The target is a DUF1569 domain-containing protein from Blastopirellula, possibly just one domain of it, and the starting design is a 78-residue helical minibinder. Every structure and outcome here comes from prediction, not from experiment.

Target sequence: MPILSEVFHPISSQPPLEDLRERLRAIVRSPHVNLGRWTTAQIFYHLAGAIEGSLEGLPQGYSLVVRLLVRPLRHLVTSIRFPPWLPIPQAIRFKLDPPSDAELMAQYERLMKAIDRFQSFQEEHPPHPVLGKLSRAEWIAFHQQHCRHHLSFIRLTKASPNTDP

Starting design: NLSSPFFAQFRNPKARRNAQDAVREVLDIVRAVIEYLEARLASDDDDDDERERLERHIEILRAYRFLLRAFQAYLDSQ

Predicted structure:
Amino acid sequence: MPILSEVFHPISSQPPLEDLRERLRAIVRSPHVNLGRWTTAQIFYHLAGAIEGSLEGLPQGYSLVVRLLVRPLRHLVTSIRFPPWLPIPQAIRFKLDPPSDAELMAQYERLMKAIDRFQSFQEEHPPHPVLGKLSRAEWIAFHQQHCRHHLSFIRLTKASPNTDP
Amino acid sequence: NLSSPFFAQFRNPKARRNAQDAVREVLDIVRAVIEYLEARLASDDDDDDERERLERHIEILRAYRFLLRAFQAYLDSQ
């Protein structure tokens, strides 16, 4: 029978967030358009910052009322698979505004490195600035949903799968 | 205790307005999530264990929505 620690930590065939790498590689290798206001580089900047911040600490500044209203729902919101287009309320958006001059390949490499760091991280995560303390499993679910949301604004176009001929 | 520091802050019009805006935004999220989960239950695509989990989530969200509406009414009365 499994020992308690194995039951408490679900067995996975992939490292956390590994499935994101294939989508990120496809985006940088393929023609695509942006459906929202951010460029692809800006989206990668924001996502990399969010993942790095889950290891180092994210920007603060949220009102006590917002934190008290949202924090009791932290376990529920991290357990639900949301539609990726569901808007993120302004009051809870990360304060990780990307610069106008974000460079695609630099932010792609940064984001891939952030995933590497997350996968090898064995310490206690700093608290989420609104939701408070999250378990590692909850952080994984959070990052999956957060990435799915922002990546949903990148649409691959039907063209050469590589660079120009 | 309505005289506590937490409730006393809402006699300040700016703090009260900020709280009202936050409650409204959270209520919008809770409504959207409940509607999504209800639609998912209606589609009948999930197994029995997942359907039970979804029903529990909806119940929790409905109870939370009730408390948020009560807090909203309190803020509106200040």

The binder lies along a largely hydrophobic stretch of the target that runs from helix into loop. Phe10 in binder helix 1 and Ala19 in helix 2 touch target Val65. Further along helix 2, Val26, Ile29, Val33 and Leu37 meet target Leu69, Pro89, Phe82 and Ile80, respectively, while Glu25 and Tyr36 hydrogen-bond to the target backbone. From helix 3, His57 and Leu61 cover target Leu76, and Tyr64 and Leu68 sit against target Leu69.

## Step 1: positions 33 and 64

The predicted outcome of Val33→Met/Tyr64→His is improved engagement of the target. Val33 touches only target Phe82, whereas the longer, flexible methionine also reaches Val77. His64 keeps the tyrosine's hydrogen bond to the backbone of target Leu69 and its contact with Leu73, and adds Pro72. Either mutation could be responsible, and both are carried forward.

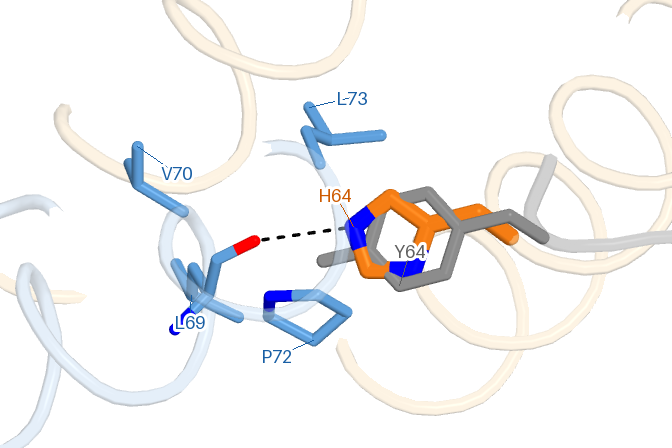
Tyr64→His beside target Leu69, Val70, Pro72 and Leu73, with the old side chain gray, the new one orange and target residues blue. Throughout, dashed lines are the polar contacts of just the one model drawn; a bond that most other predictions lack is treated as absent in the text.

## Step 2: positions 29 and 33

Ile29→Leu/Met33→Phe leaves the modelled hold on the target tighter than in the best design so far. Both sit on helix 2, facing the target's loop. The ring of Phe33 keeps target Val77 and Phe82 and extends to Leu76 and Leu86, while Leu29 keeps Pro89 but gives up Pro87. The pair is kept, though this step cannot separate their effects.

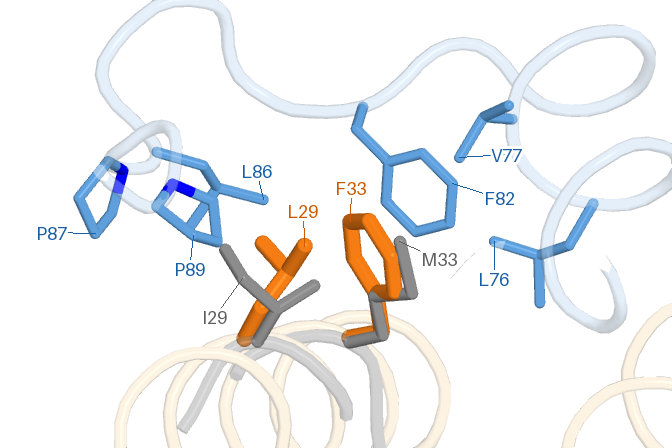
Met33→Phe and Ile29→Leu among target Leu76, Val77, Phe82, Leu86, Pro87 and Pro89.

## Step 3: positions 36 and 71

Tyr36→Ile/Phe71→Met produces far looser predicted binding than the best design so far. Tyr36 lies against target Phe82 and Pro83, but the shorter isoleucine holds only Pro83. On helix 3, Phe71 rests on target Leu69, where methionine finds no steady contact. Removing aromatic rings from both ends of the site probably costs too much packing, and the pair is dropped.

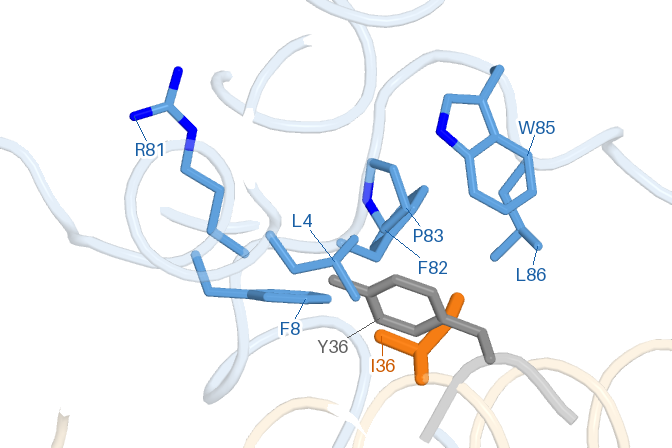
Tyr36→Ile near target Arg81, Phe82, Pro83, Trp85 and Leu86.

## Step 4: positions 57 and 68

Modelling His57→Phe/Leu68→Phe suggests much poorer binding. Phe57 still touches target Leu76 and Ile80, but cannot make the histidine's hydrogen bond to Ser79. Phe68 meets target Leu69, as the leucine does, while nearby His64 loses its bond to that residue's backbone. The extra bulk may disturb the seating of helix 3. Neither mutation is kept.

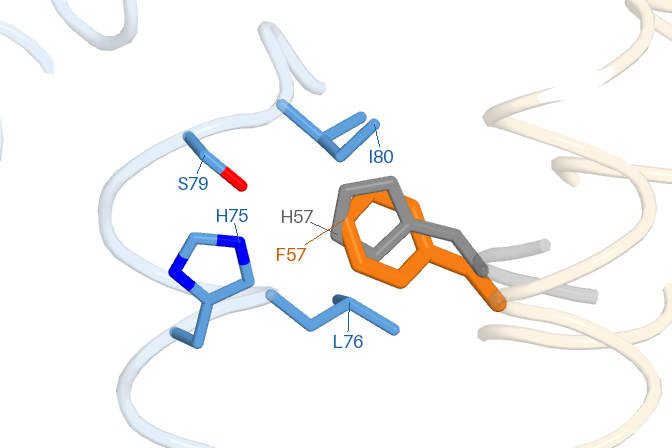
His57→Phe beside target His75, Leu76, Ser79 and Ile80.

## Step 5: position 33

The Phe33→Met variant is predicted to gain strength over the best design so far, and takes its place. Methionine retains only target Phe82, yet its neighbours gain: binder Leu29 reaches target Leu86, and binder Asp28 and Ala32 reach Pro87. The slimmer side chain may let the loop settle against helix 2. This design differs from that of step 1 only by Leu29, so the leucine earns the credit for the advance since then.

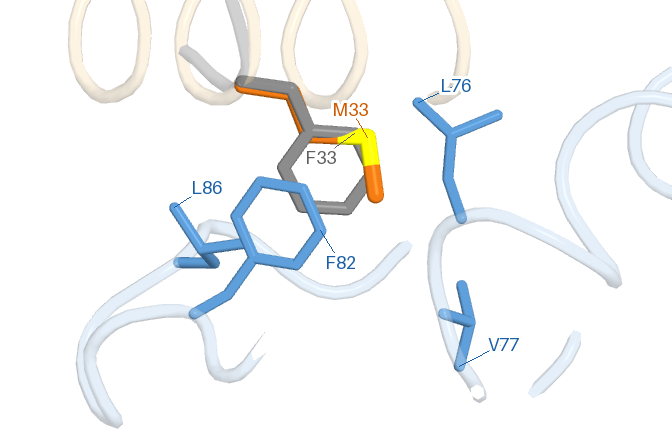
Phe33→Met among target Leu76, Val77, Phe82 and Leu86.

## Step 6: positions 28 and 64

For Asp28→Asn/His64→Tyr, the computed outcome is essentially no change. Asn28 touches target Pro87 just as the aspartate does, and Tyr64 reproduces the histidine's backbone bond and its packing on target Pro72 and Leu73. Binder Val26 and Leu68 slip off target Leu69 without evident net cost. Either polar ring seems workable at 64, and the best design so far stands.

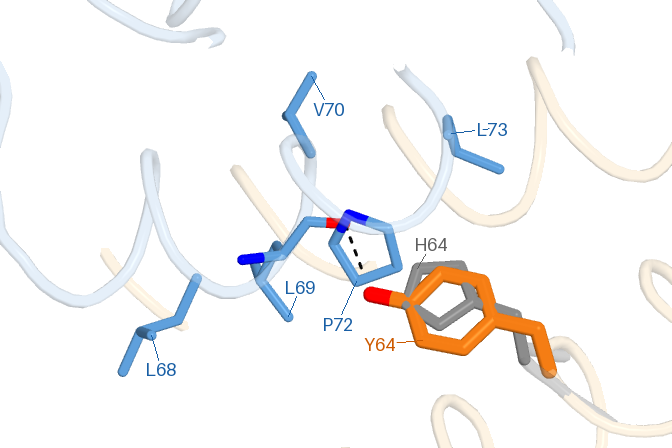
His64→Tyr beside target Leu68, Leu69, Val70, Pro72 and Leu73.

## Step 7: positions 36 and 53

Tyr36→Lys/Arg53→Tyr leaves the predicted hold far looser, and is discarded. The variant has no reliable placement on the target, so only the old contacts can guide us. Tyr36 packs against target Phe82 and Pro83 and bonds to the Arg81 backbone, whereas Arg53, on helix 3, merely grazes target Ser79 and Ile80. The lost ring at 36 is the likelier cause.

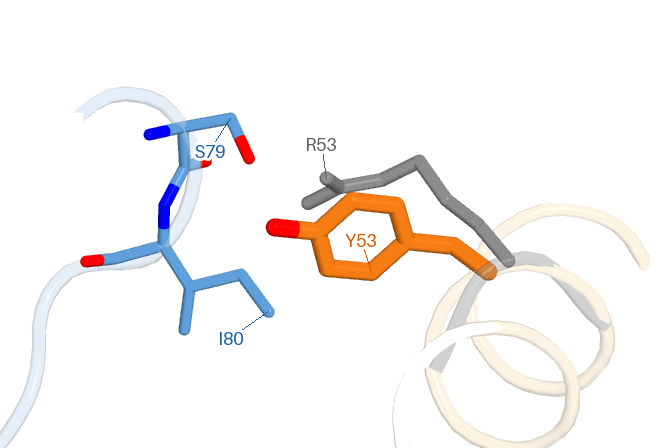
Arg53→Tyr near target Ser79 and Ile80, with the variant laid onto the earlier design's pose.

## Step 8: positions 36 and 64

Compared with the best design so far, Tyr36→Asp/His64→Gln gives far weaker predicted binding, again without a trustworthy pose. Aspartate would bring a short, charged side chain to target Phe82 and Pro83. Glutamine can donate a hydrogen bond, but lacks the ring that His64 lays against target Pro72 and Leu73. Either could do the damage, and both are set aside.

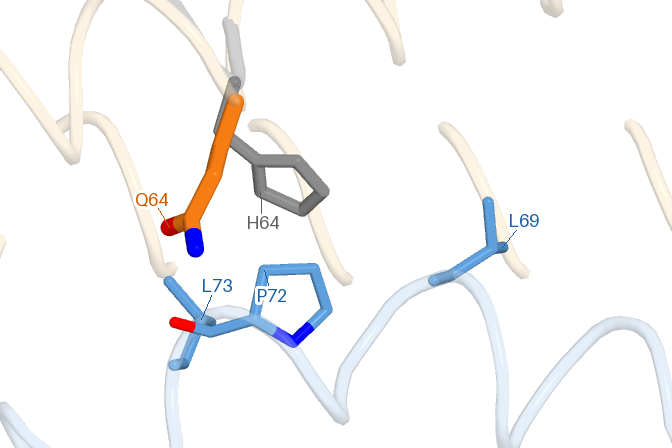
His64→Gln near target Leu69, Pro72 and Leu73, superimposed on the earlier design's pose.

## Step 9: positions 29 and 61

The calculation for Leu29→Phe/Leu61→Met suggests poorer binding. Met61 covers target Leu76 much as leucine does. Phe29 keeps target Pro89 but loses Leu86, and binder Asp28 and Ala32 both leave target Pro87. A rigid ring at 29 may hold the loop away, although the methionine cannot be excluded as a cause. Both leucines stay.

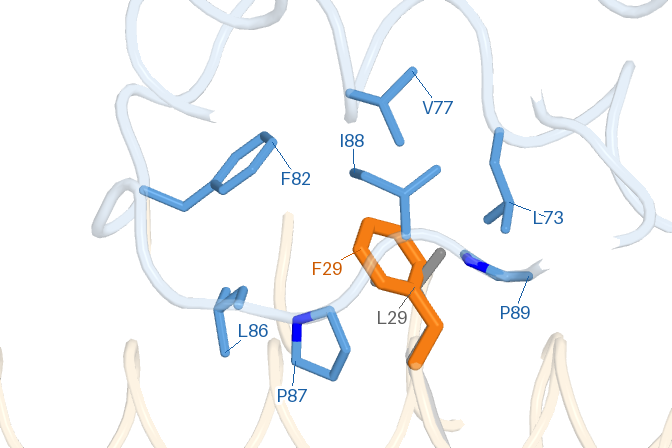
Leu29→Phe with target Leu73, Val77, Phe82 and Leu86 through Pro89.

## Step 10: positions 36 and 53

The interaction made by the Tyr36→Arg/Arg53→Tyr variant is predicted to lose a great deal of strength, and no convincing pose emerges. Arginine's flat, charged tip is presumably a poor substitute for a ring against target Phe82 and Pro83. Every replacement of Tyr36 has fared badly, but always with a partner mutation, and Tyr53 is shared with step 7. The pair is dropped.

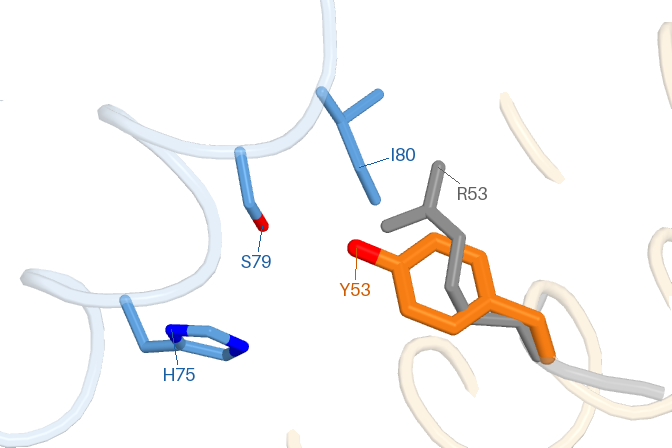
Arg53→Tyr near target His75, Ser79 and Ile80, with the variant placed on the earlier design's pose.

## Step 11: positions 25 and 29

The expected outcome of Glu25→Lys/Leu29→Glu is a large loss of engagement, and the variant cannot be placed with confidence. Glu25 lies against target Pro89 and Gln90 and hydrogen-bonds to the Gln90 backbone, an arrangement lysine is unlikely to reproduce. Glu29 would put a charge where leucine meets the nonpolar target Leu86 and Pro89. Neither goes forward.

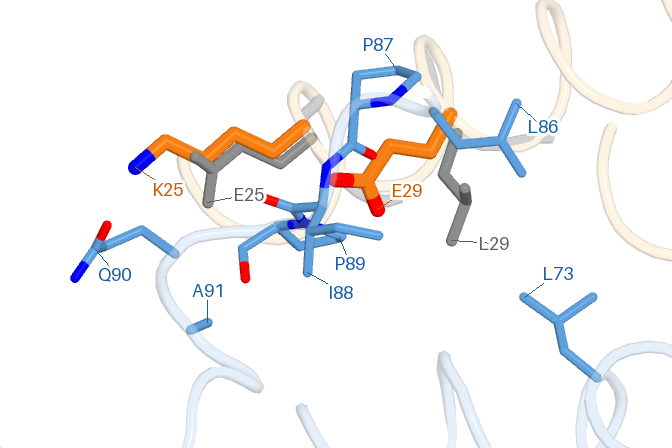
Leu29→Glu and Glu25→Lys near target Leu73 and Leu86 through Ala91, laid onto the earlier design's pose.

## Step 12: position 19

Ala19→Asp leaves the modelled hold much looser. The alanine only brushes target Val65. Aspartate gains a hydrogen bond to target Ser63, but binder Phe6 loses target Leu68, and binder Val23 and Val26 lose target Leu69, with Val26 moving to Val70. A carboxylate at this hydrophobic edge seems to disrupt more packing than its new bond repays, so alanine stays.

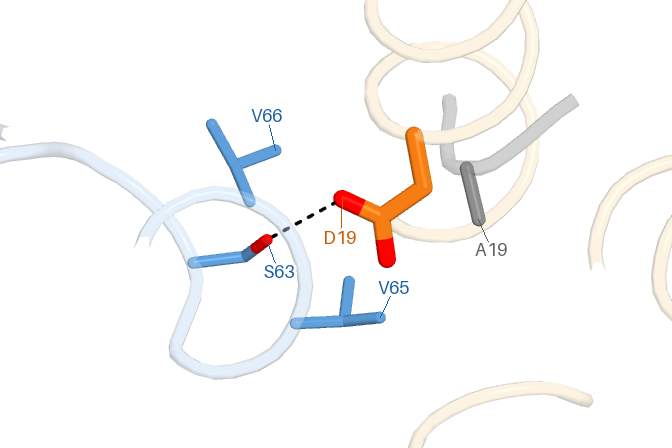
Ala19→Asp beside target Ser63, Val65 and Val66.

## Step 13: positions 22 and 29

Ala22→Ser/Leu29→Met produces predicted binding about equivalent to the best design so far, which remains in place. Ser22, like alanine, only skims target Val66, Leu69 and Ala91. Met29 preserves the leucine's contacts with target Leu86 and Pro89, suggesting that a flexible aliphatic chain also fits here. Contacts gained elsewhere, including binder His57's bond to target Ser79, bring no clear benefit.

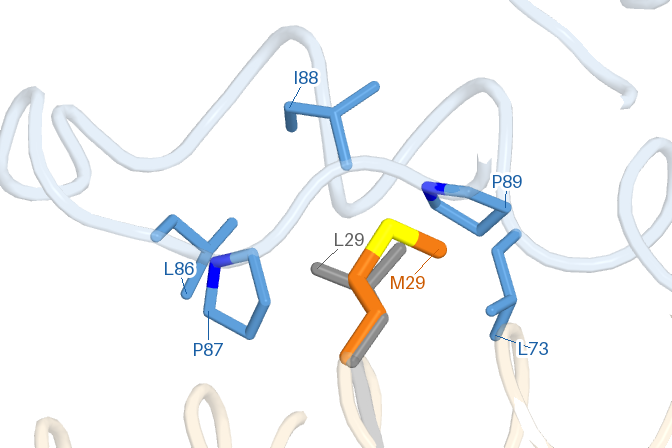
Leu29→Met with target Leu73, Leu86, Pro87, Ile88 and Pro89.

## Step 14: positions 43 and 66

Modelling Ser43→Ala/Phe66→Lys suggests roughly unchanged binding. Neither position, on helices 2 and 3 respectively, touches the target steadily before or after. That is probably why even trading an aromatic ring for a charge is tolerated. The mutations are not adopted.

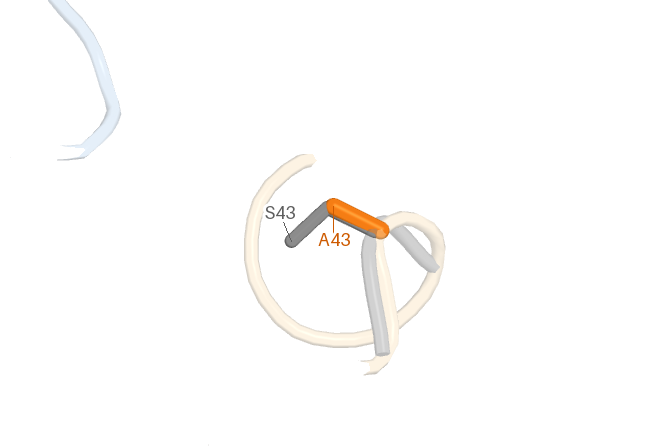
Ser43→Ala, with no target residue close enough to be drawn.

## Step 15: positions 60 and 69

The Ile60→Tyr/Arg69→Gln variant gains predicted strength over the best design so far. Ile60, on helix 3, hardly reaches target Leu76. Tyrosine packs against both Leu76 and Pro72 and hydrogen-bonds to the Pro72 backbone. Binder position 69 has no steady target contact either way, so Tyr60 is the likely contributor, though it is not tested alone. Both are carried forward.

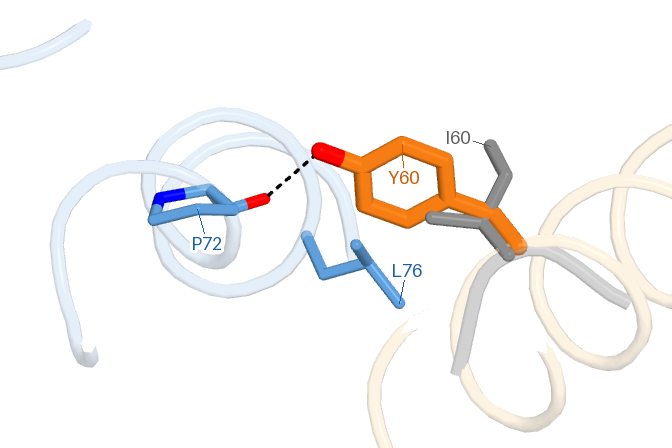
Ile60→Tyr beside target Pro72 and Leu76.

## Step 16: positions 53 and 60

For Arg53→Pro/Tyr60→Trp, the computed outcome is a loss. Trp60 adds target Leu73 to Pro72 and Leu76, but gives up the backbone hydrogen bond. Pro53 touches target Leu4 where arginine skims Ser79 and Ile80, and proline may strain helix 3. Binder Tyr36 also loses its bond to the backbone of target Arg81. Broader packing apparently fails to compensate, and the pair is rejected.

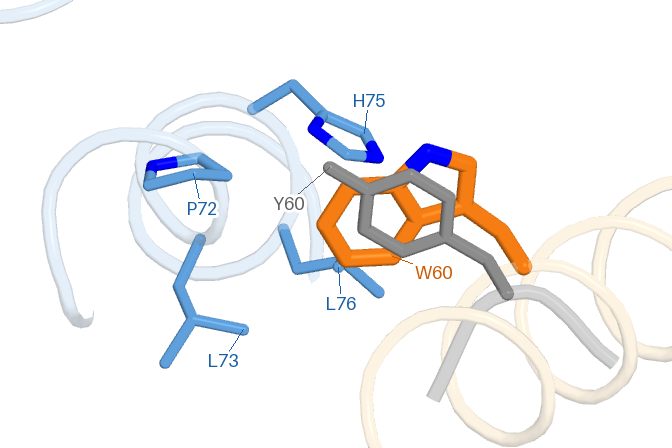
Tyr60→Trp beside target Pro72, Leu73, His75 and Leu76.

## Step 17: position 25

Glu25→Leu leaves the predicted hold far looser than in the best design so far. Leucine touches target Ala91, but loses Pro89, Gln90 and the bond to the Gln90 backbone. The neighbouring contacts shift too: binder Leu29 trades target Leu86 and Pro89 for Ile88, and binder Ala32 moves from target Pro87 to Leu86. The glutamate appears to keep this loop in register, and it stays.

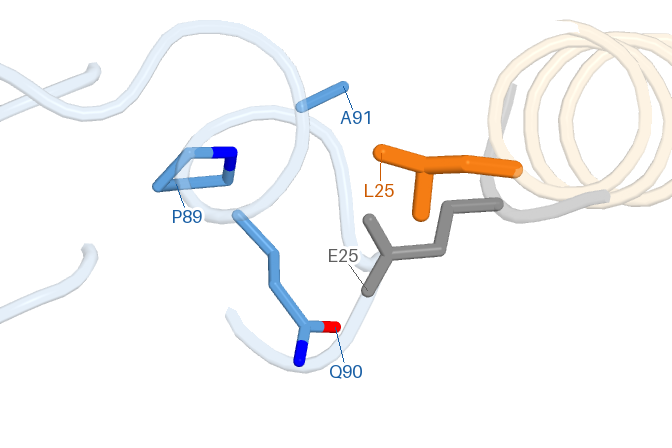
Glu25→Leu beside target Pro89, Gln90 and Ala91.

## The resulting design

The best design overall comes from step 15 and carries Ile29→Leu/Val33→Met/Ile60→Tyr/Tyr64→His/Arg69→Gln. Its interface is modelled with confidence, and it is predicted to bind far better than the start.

Final design: NLSSPFFAQFRNPKARRNAQDAVREVLDLVRAMIEYLEARLASDDDDDDERERLERHIEYLRAHRFLLQAFQAYLDSQ

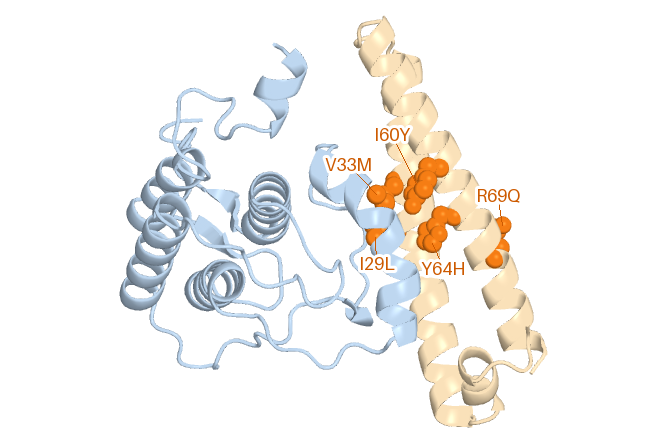
The whole final complex, with the target pale blue, the binder pale orange and side chains that differ from the start as orange spheres.

## What this target wants

The predictions favor hydrophobic packing interspersed with hydrogen bonds to the target's backbone. Against the target's loop, they favor binder Glu25 bonding to Gln90, leucine or methionine at 29 on Leu86 and Pro89, methionine over phenylalanine at 33 on Phe82, and Tyr36 covering Phe82 and Pro83 while bonding to Arg81.

Along the target's helical stretch, they favor rings that can also donate a hydrogen bond: binder Tyr60 to Pro72, and histidine or tyrosine at 64 to Leu69. Binder His57 and Leu61 cover target Leu76, while binder Phe6, Phe10, Val23, Leu68 and Phe71 enclose the patch around target Val65 and Leu69.

The clearest things to avoid are aspartate at binder position 19 and leucine at 25, each tested alone. Paired mutations also warn against replacing Tyr36, putting a charge or ring at 29, and trading hydrogen-bonding rings at 57 or 60 for greater bulk. On this surface, the predictions reward a side chain that lets its neighbours stay seated over one that simply touches more.